# A nanobody against the B5 domain of phenylalanine–tRNA ligase

The target is the B5 domain of the phenylalanine–tRNA ligase beta subunit from *Nitrobacter winogradskyi*. Its site spans several strands, the adjoining loops and a helical patch, mixing charged and nonpolar side chains.

Target sequence: PEDRVIDFPLSEIKRLAAIDVPLVEVRRILGHLGFMVAGSGPVVKVAIPTWRTDVQGKADLVEEIVRIVGVDKVPM

Starting nanobody: EVKLVESGGGLVQPGGSLRLSCAASGSGVIIEIMGWYRQTPGKQRDLVADISIGGSAAYGDSVKGRFTISRDNTKNTVYLQMNSLKPEDTAVYYCYGLSNFDRFYWGQGTQVTVSS

Backbone model:
């Protein structure tokens, strides 16, 4: 089976999580989690690995991004 | 079915240059975005560069200013000019493409080694 590809408007991150994440960081985070990101416009294409059946839509991608951003920004 | 065939990898000294090519072949499928990821042993793969059919390019932070991506739409071929190469650029470089049918395709990878 092929990876699922969805449209991911980068504005969804701000809409759902009220944070600004640059595309470079979106690509870094999702890439390290096993997703593929293609494109550089306001809507990018994201390939979801076949083993990530828990990721079905845009909100799930935002959750993945927020989880990593939160870890990176934990204050001491 | 789309096939991506990479070429141009190899061994080069620091400060040197290489040019990678990747040709897409198949049954007339339009490849909307073409580009390159690279993978260093022990690390996740990182975006090097990609370019849309309209010519809009994006680069990874570590290669910006040193690498240039271009494409020839009549040949469905993407090129990566890599200048000022550094040891940290050593990786397997994978061509990828996204078709107008929302399918990702991957090349087999080509080794680039930057070492004195």
């Amino acid at each position: 089976p092929e990876d699922r590809v969805i449209d991911f408007p980068l504005s969804e991150i701000k809409r759902l999580a009220a944070i600004d994440v640059p595309l470079v960081e979106v690509r870094r985070i999702l890439g390290h989690l096993g997703f593929m990101v293609a494109g550089s416009g306001p809507v990018v294409k994201v390939a979801i690995p076949t083993w990530r059946t828990d990721v079905q839509g845009k909100a799930d991608l935002v959750e993945e991004i927020v989880r990593i951003v939160g870890v990176d920004k934990v204050p001491m | 079915e789309v096939k991506l065939v990479e070429s141009g990898g190899g061994l080069v000294q620091p400060g040197g240059s290489l040019r990678l090519s990747c040709a897409a072949s198949g049954s007339g499928v339009i490849i909307e975005i073409m580009g390159w990821y690279r993978q260093t042993p022990g690390k996740q793969r990182d975006l090097v560069a990609d370019i849309s059919i309209g010519g809009s390019a994006a680069y990874g932070d570590s290669v910006k200013g040193r690498f240039t991506i271009s494409r020839d739409n009549t040949k469905n071929t993407v090129y990566l000019q890599m200048n000022s190469l550094k040891p940290e650029d050593t990786a397997v470089y994978y061509c990828y493409g996204l078709s107008n049918f929302d399918r990702f395709y991957w090349g087999q990878g080509t080794q680039v080694t930057v070492s004195s």

All structures and binding effects here are computed, and none was measured. Residues are numbered sequentially along each chain, without an antibody numbering scheme. Each mutant is compared with the parent sequence, the best design up to that point.

## CDR3 and the neighboring loops

What does L98N do in CDR3? The starting nanobody has no reliable placement on the target, so the partners of its Leu98 are unknown. Predicted affinity falls. The mutant cannot be placed either, leaving no contacts to explain the result.

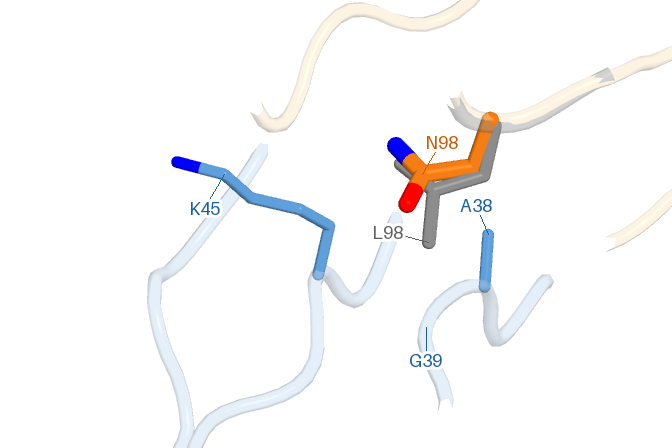
L98N near target Ala38, Gly39 and Lys45, with the old binder laid onto the new pose (old side chain gray, new orange, target blue). Throughout, dashed lines are the polar contacts of just the one model drawn; the text goes by what most predictions agree on, which may be fewer bonds.

How does I33R+A58F+Y96H+L98V fare? These mutations span all three CDRs, at positions with no known partners. Predicted affinity falls, and the pose remains uncertain. No single mutation can be blamed.

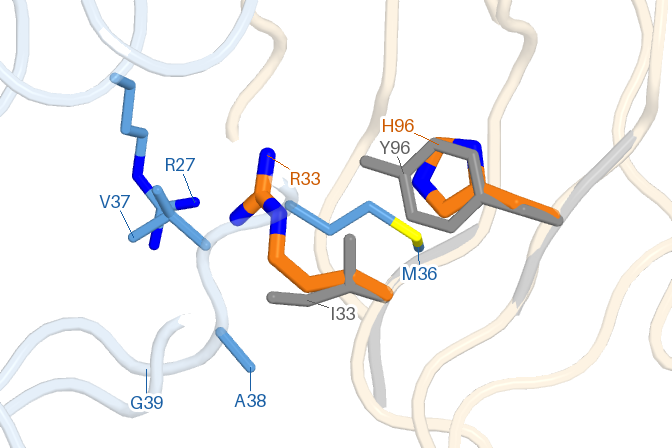
I33R+Y96H near target Arg27 and Met36 to Gly39, with the old binder laid onto the new pose.

What follows from L98E? An acid replaces the binder's Leu98, whose contacts are still unknown. Predicted affinity falls, again without a dependable pose. Together with the asparagine result, this suggests that the position prefers a nonpolar side chain.

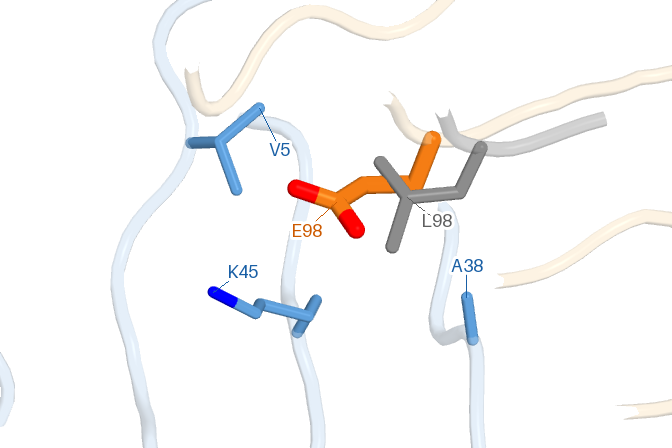
L98E with target Val5, Ala38 and Lys45.

What about L98V+D102Q? It shortens one CDR3 side chain and neutralizes another, neither with known contacts. Predicted affinity rises, and this mutant becomes the parent sequence. A credible pose emerges: binder Val98 rests against target Lys45, while binder Gln102 lies on target Val5 and hydrogen-bonds to Asp7 and Lys45. The old aspartate may have repelled target Asp7, although this pair does not separate the two effects.

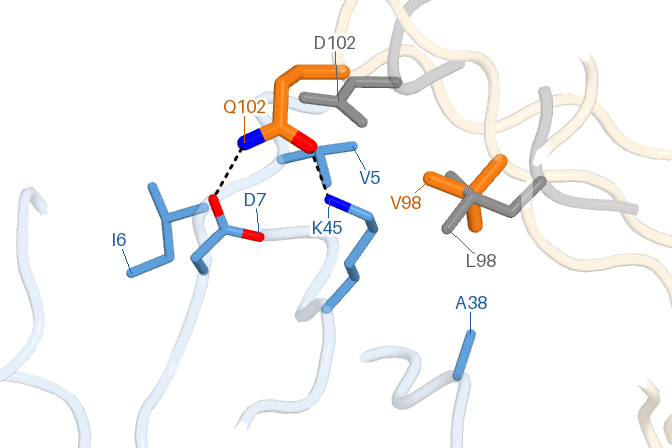
L98V+D102Q with target Val5, Asp7, Ala38 and Lys45.

How does E32W+S56M+Y96I+Q102W compare? Binder Glu32 forms a salt bridge with target Lys45, binder Ser56 grazes target Ser40, and binder Tyr96 leans on target Ala38, while Gln102 makes the contacts just described. Predicted affinity falls sharply, and the pose becomes unreliable. Replacing polar partners of target Lys45 with bulky tryptophans is a plausible cause, but the other mutations may contribute.

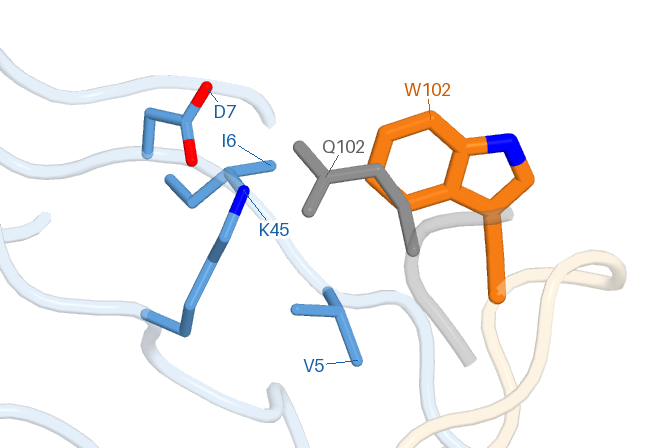
Q102W with target Val5, Ile6, Asp7 and Lys45.

## CDR2 and the flanks of CDR3

What does A57I change? In CDR2, Ala57 only brushes target Ser40. Predicted affinity rises, and the mutation is kept. Isoleucine touches that serine just as lightly, and binder Ile33 loses contact with target Lys45, so the contacts do not explain the gain.

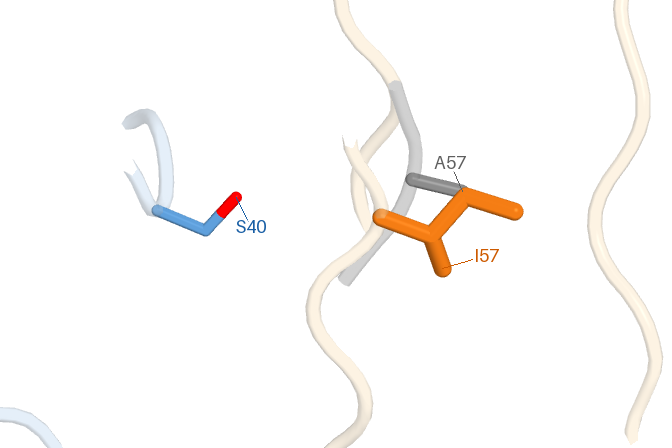
A57I beside target Ser40.

Does Y105N matter? Binder Tyr105 has no lasting contact with the target. Predicted affinity is about the same, and the parent sequence stays. Asparagine finds no partner either, which probably explains the indifference.

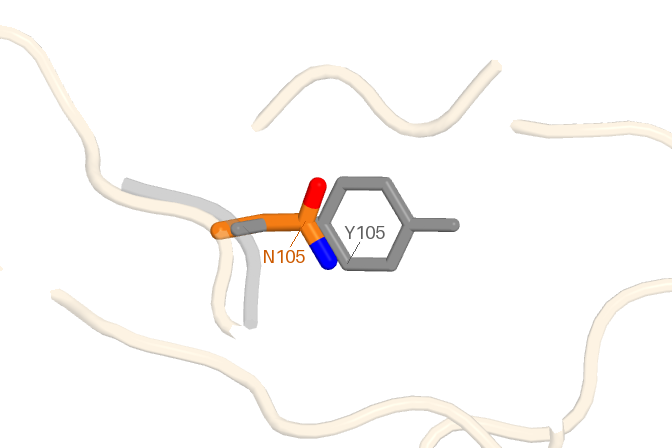
Y105N, with no target residue near enough to draw.

What happens with F104K? The CDR3 ring of Phe104 covers a nonpolar patch of target Val5, Met36, Ala38 and Ala47. Predicted affinity hardly moves, so phenylalanine stays. Lysine still touches target Met36 and Ala47 and adds a salt bridge to Asp3. Other packing appears, but the binder's framework loses contacts with target Arg27, His32 and Met36, so gains and losses may cancel.

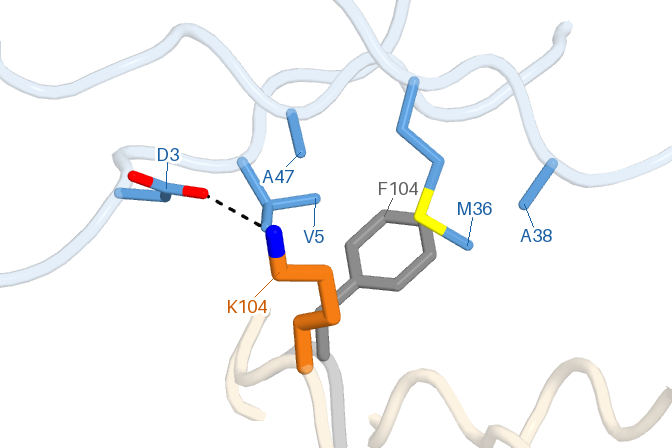
F104K with target Asp3, Val5, Met36, Ala38 and Ala47.

What does the reversal V98L show? Binder Val98 sits against target Lys45. With leucine, predicted affinity falls, so valine is retained. Leucine reaches the same lysine, but the losses elsewhere include the salt bridge from binder Glu32 and a hydrogen bond from binder Ser56 to target Ser40. The smaller valine probably lets the surrounding interface settle better.

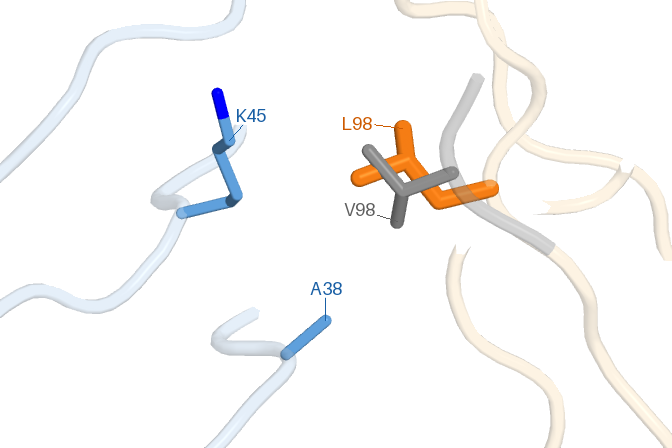
V98L with target Ala38 and Lys45.

How does the interface respond to D50T? Asp50 in CDR2 forms a salt bridge with target Arg27 and a hydrogen bond to the backbone of target Gly39. Predicted affinity falls steeply, and no trustworthy pose remains. Threonine is neutral and branched, and likely cannot reproduce the carboxylate's interactions.

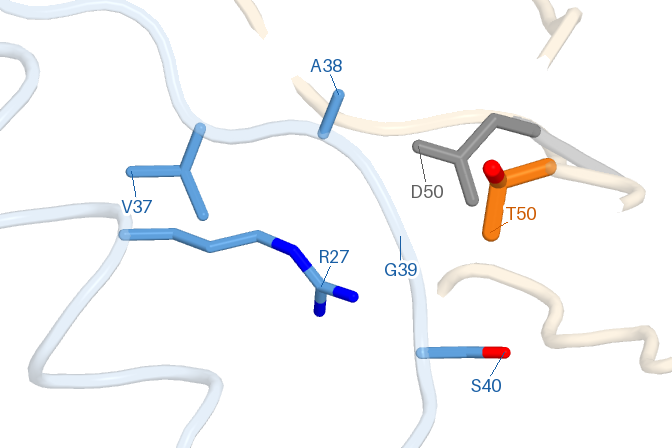
D50T with target Arg27 and Val37 to Ser40.

And F104L? Binder Phe104 still covers the nonpolar patch around target Met36. Predicted affinity rises, and leucine joins the parent sequence. It touches only Met36, which binder Tyr96 now reaches too. A smaller, uncharged side chain may let its neighbors fit better despite covering less surface itself.

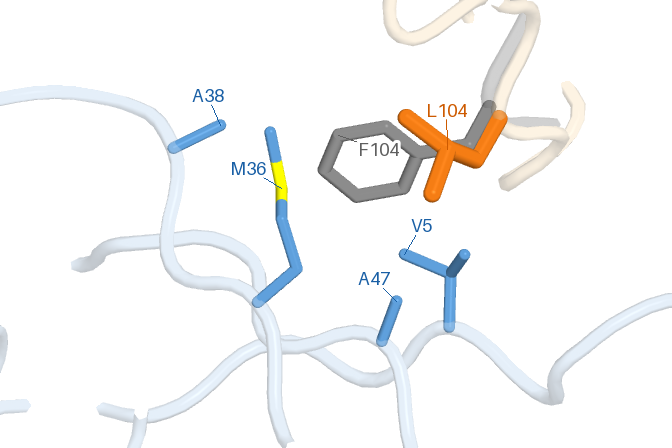
F104L with target Val5, Met36, Ala38 and Ala47.

What comes of D50Y+L104K? Binder Asp50 holds target Arg27 and Gly39, and binder Leu104 meets target Met36. There is a large fall in predicted affinity, and the nanobody can no longer be placed reliably. Losing the aspartate is the likelier cause, since D50T was damaging alone and Lys104 was tolerated earlier.

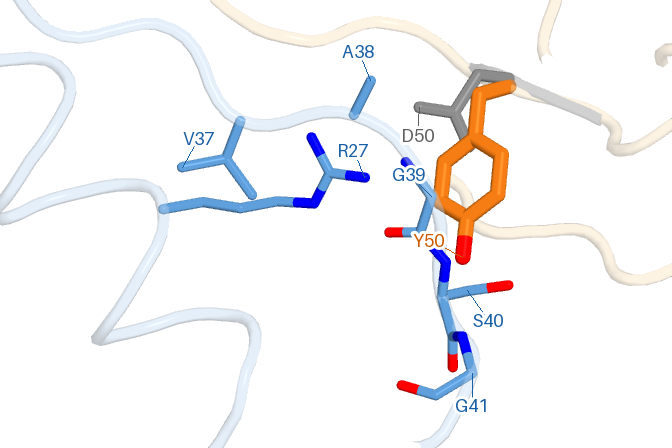
D50Y near target Arg27 and Val37 to Gly41, with the mutant laid onto the earlier design's pose.

## The end of CDR3 and the CDR2 rim

What does Y105N do next to Leu104? Binder Tyr105 still lacks a stable partner. Predicted affinity is essentially unchanged, and the mutation is not kept. As before, asparagine makes no consistent contact.

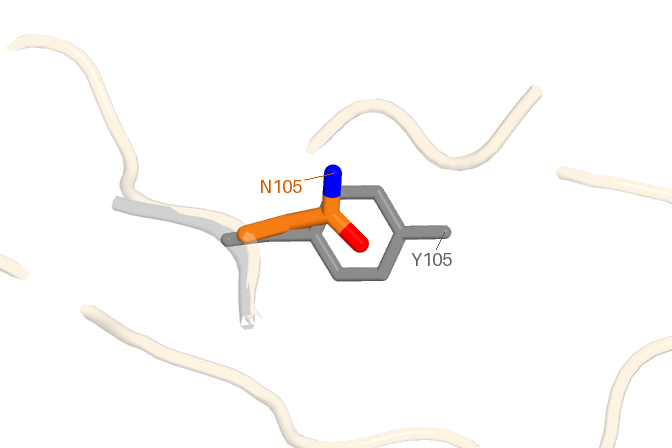
Y105N, with no target residue within drawing range.

How does I30T+I57L+L104A+Y105N perform? Binder Ile30 and Tyr105 have no steady partners, Ile57 skims target Ser40, and Leu104 touches target Met36. Predicted affinity rises, and all four mutations are carried forward.

CDR3 now runs along the target's N-terminal strand, with binder Ala104 and Gln102 bonding backbone to backbone with target Asp3 and Val5, respectively. Binder Asn105 hydrogen-bonds to the backbone of target Pro1 and, like binder Arg103, lies against target Glu2. The backbone of binder Leu57 bonds to target Ser40, while Thr30 in CDR1 stays unengaged. Among the losses is the salt bridge from binder Asp50 to target Arg27. Smaller CDR3 side chains may allow the strand pairing, but no mutation can be credited alone.

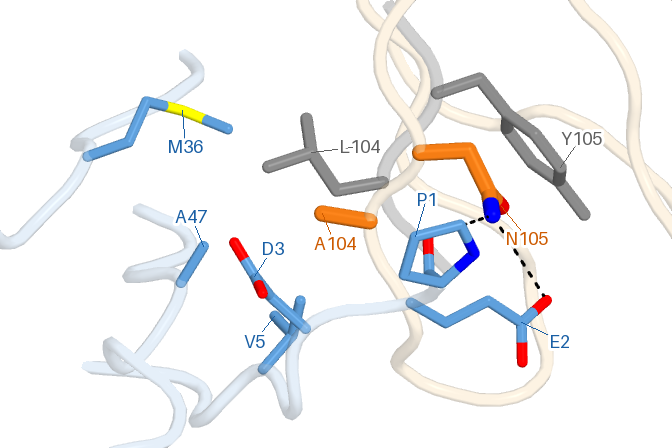
L104A+Y105N with target Pro1, Glu2, Asp3, Val5, Met36 and Ala47.

What is the effect of S56W+N105Y? Binder Ser56 now has no stable contact, while binder Asn105 engages target Pro1 and Glu2. Predicted affinity falls. The tryptophan reaches target Gly41 and Pro42, and binder Arg103 gains a salt bridge to target Glu2. However, the tyrosine finds no partner, and binder Trp106 loses its hydrogen bond to target Asp3. These losses may outweigh the added contacts.

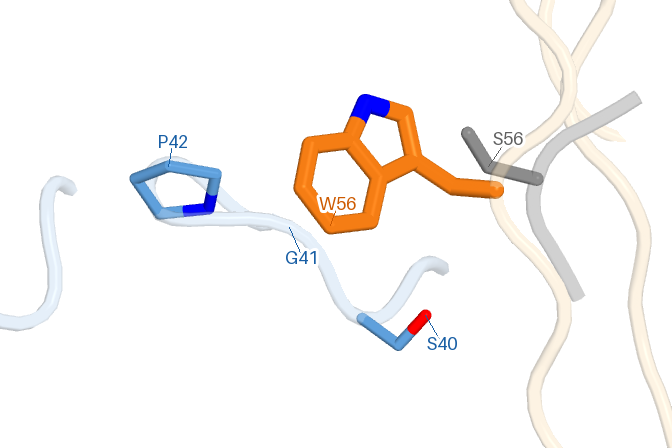
S56W with target Ser40, Gly41 and Pro42.

Where does L57V+Y96I+Q102Y+R103H lead? Binder Leu57 bonds to target Ser40, and binder Tyr96 covers target Met36 and Ala38. Binder Gln102 engages target Val5, Asp7 and Lys45, and binder Arg103 touches target Glu2. Predicted affinity falls a long way. The new Val57 and His103 preserve their positions' contacts, but Ile96 loses touch with the target, and Tyr102 gives up the bond to target Lys45. Those two changes are the likeliest causes, though neither is tested alone.

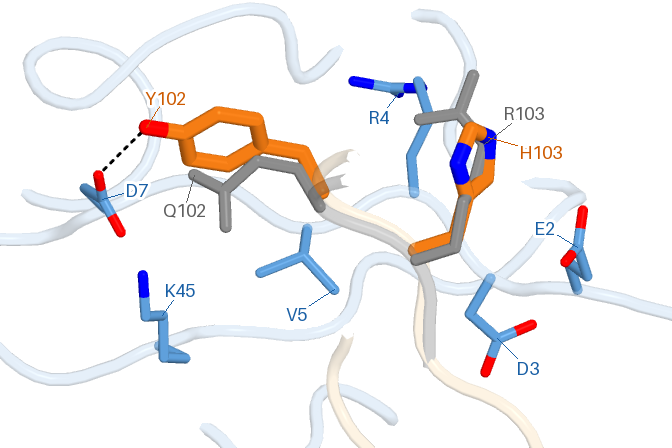
Q102Y+R103H with target Glu2 to Val5, Asp7 and Lys45.

## The whole interface

The best design carries I30T+A57L+L98V+D102Q+F104A+Y105N. Its predicted affinity is far above that of the start, and its interface is modelled with moderate confidence.

Final nanobody: EVKLVESGGGLVQPGGSLRLSCAASGSGVTIEIMGWYRQTPGKQRDLVADISIGGSLAYGDSVKGRFTISRDNTKNTVYLQMNSLKPEDTAVYYCYGVSNFQRANWGQGTQVTVSS

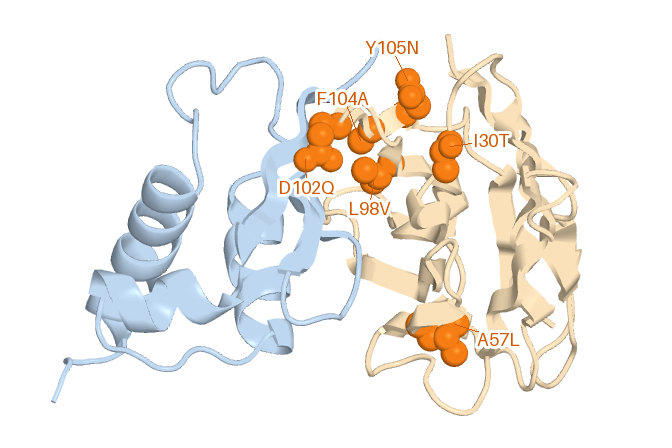
The final complex, with the target pale blue, the binder pale orange and side chains that differ from the start as orange spheres.

The predictions favor a CDR3 that pairs with the target's N-terminal strand. It has a compact, nonpolar Val98 against target Val5 and Lys45, and a neutral, polar Gln102 bonding to target Asp7 and Lys45. A small Ala104 and a polar Asn105 suit this arrangement, although they were favored only within a group of mutations.

Around this core, the favored binder keeps aromatic Tyr96 on target Met36 and Ala38, acidic Glu32 beside target Lys45, and Asp50 at the backbone of target Gly39. Its aliphatic Leu57 meets target Ser40 through the backbone, and framework Tyr37, Gln44, Leu47 and Trp106 extend the interface.

The predictions argue against replacing the binder's Asp50 or putting polar or longer side chains at position 98. They also disfavor combinations that remove its Tyr96 and place a bulky aromatic at position 102.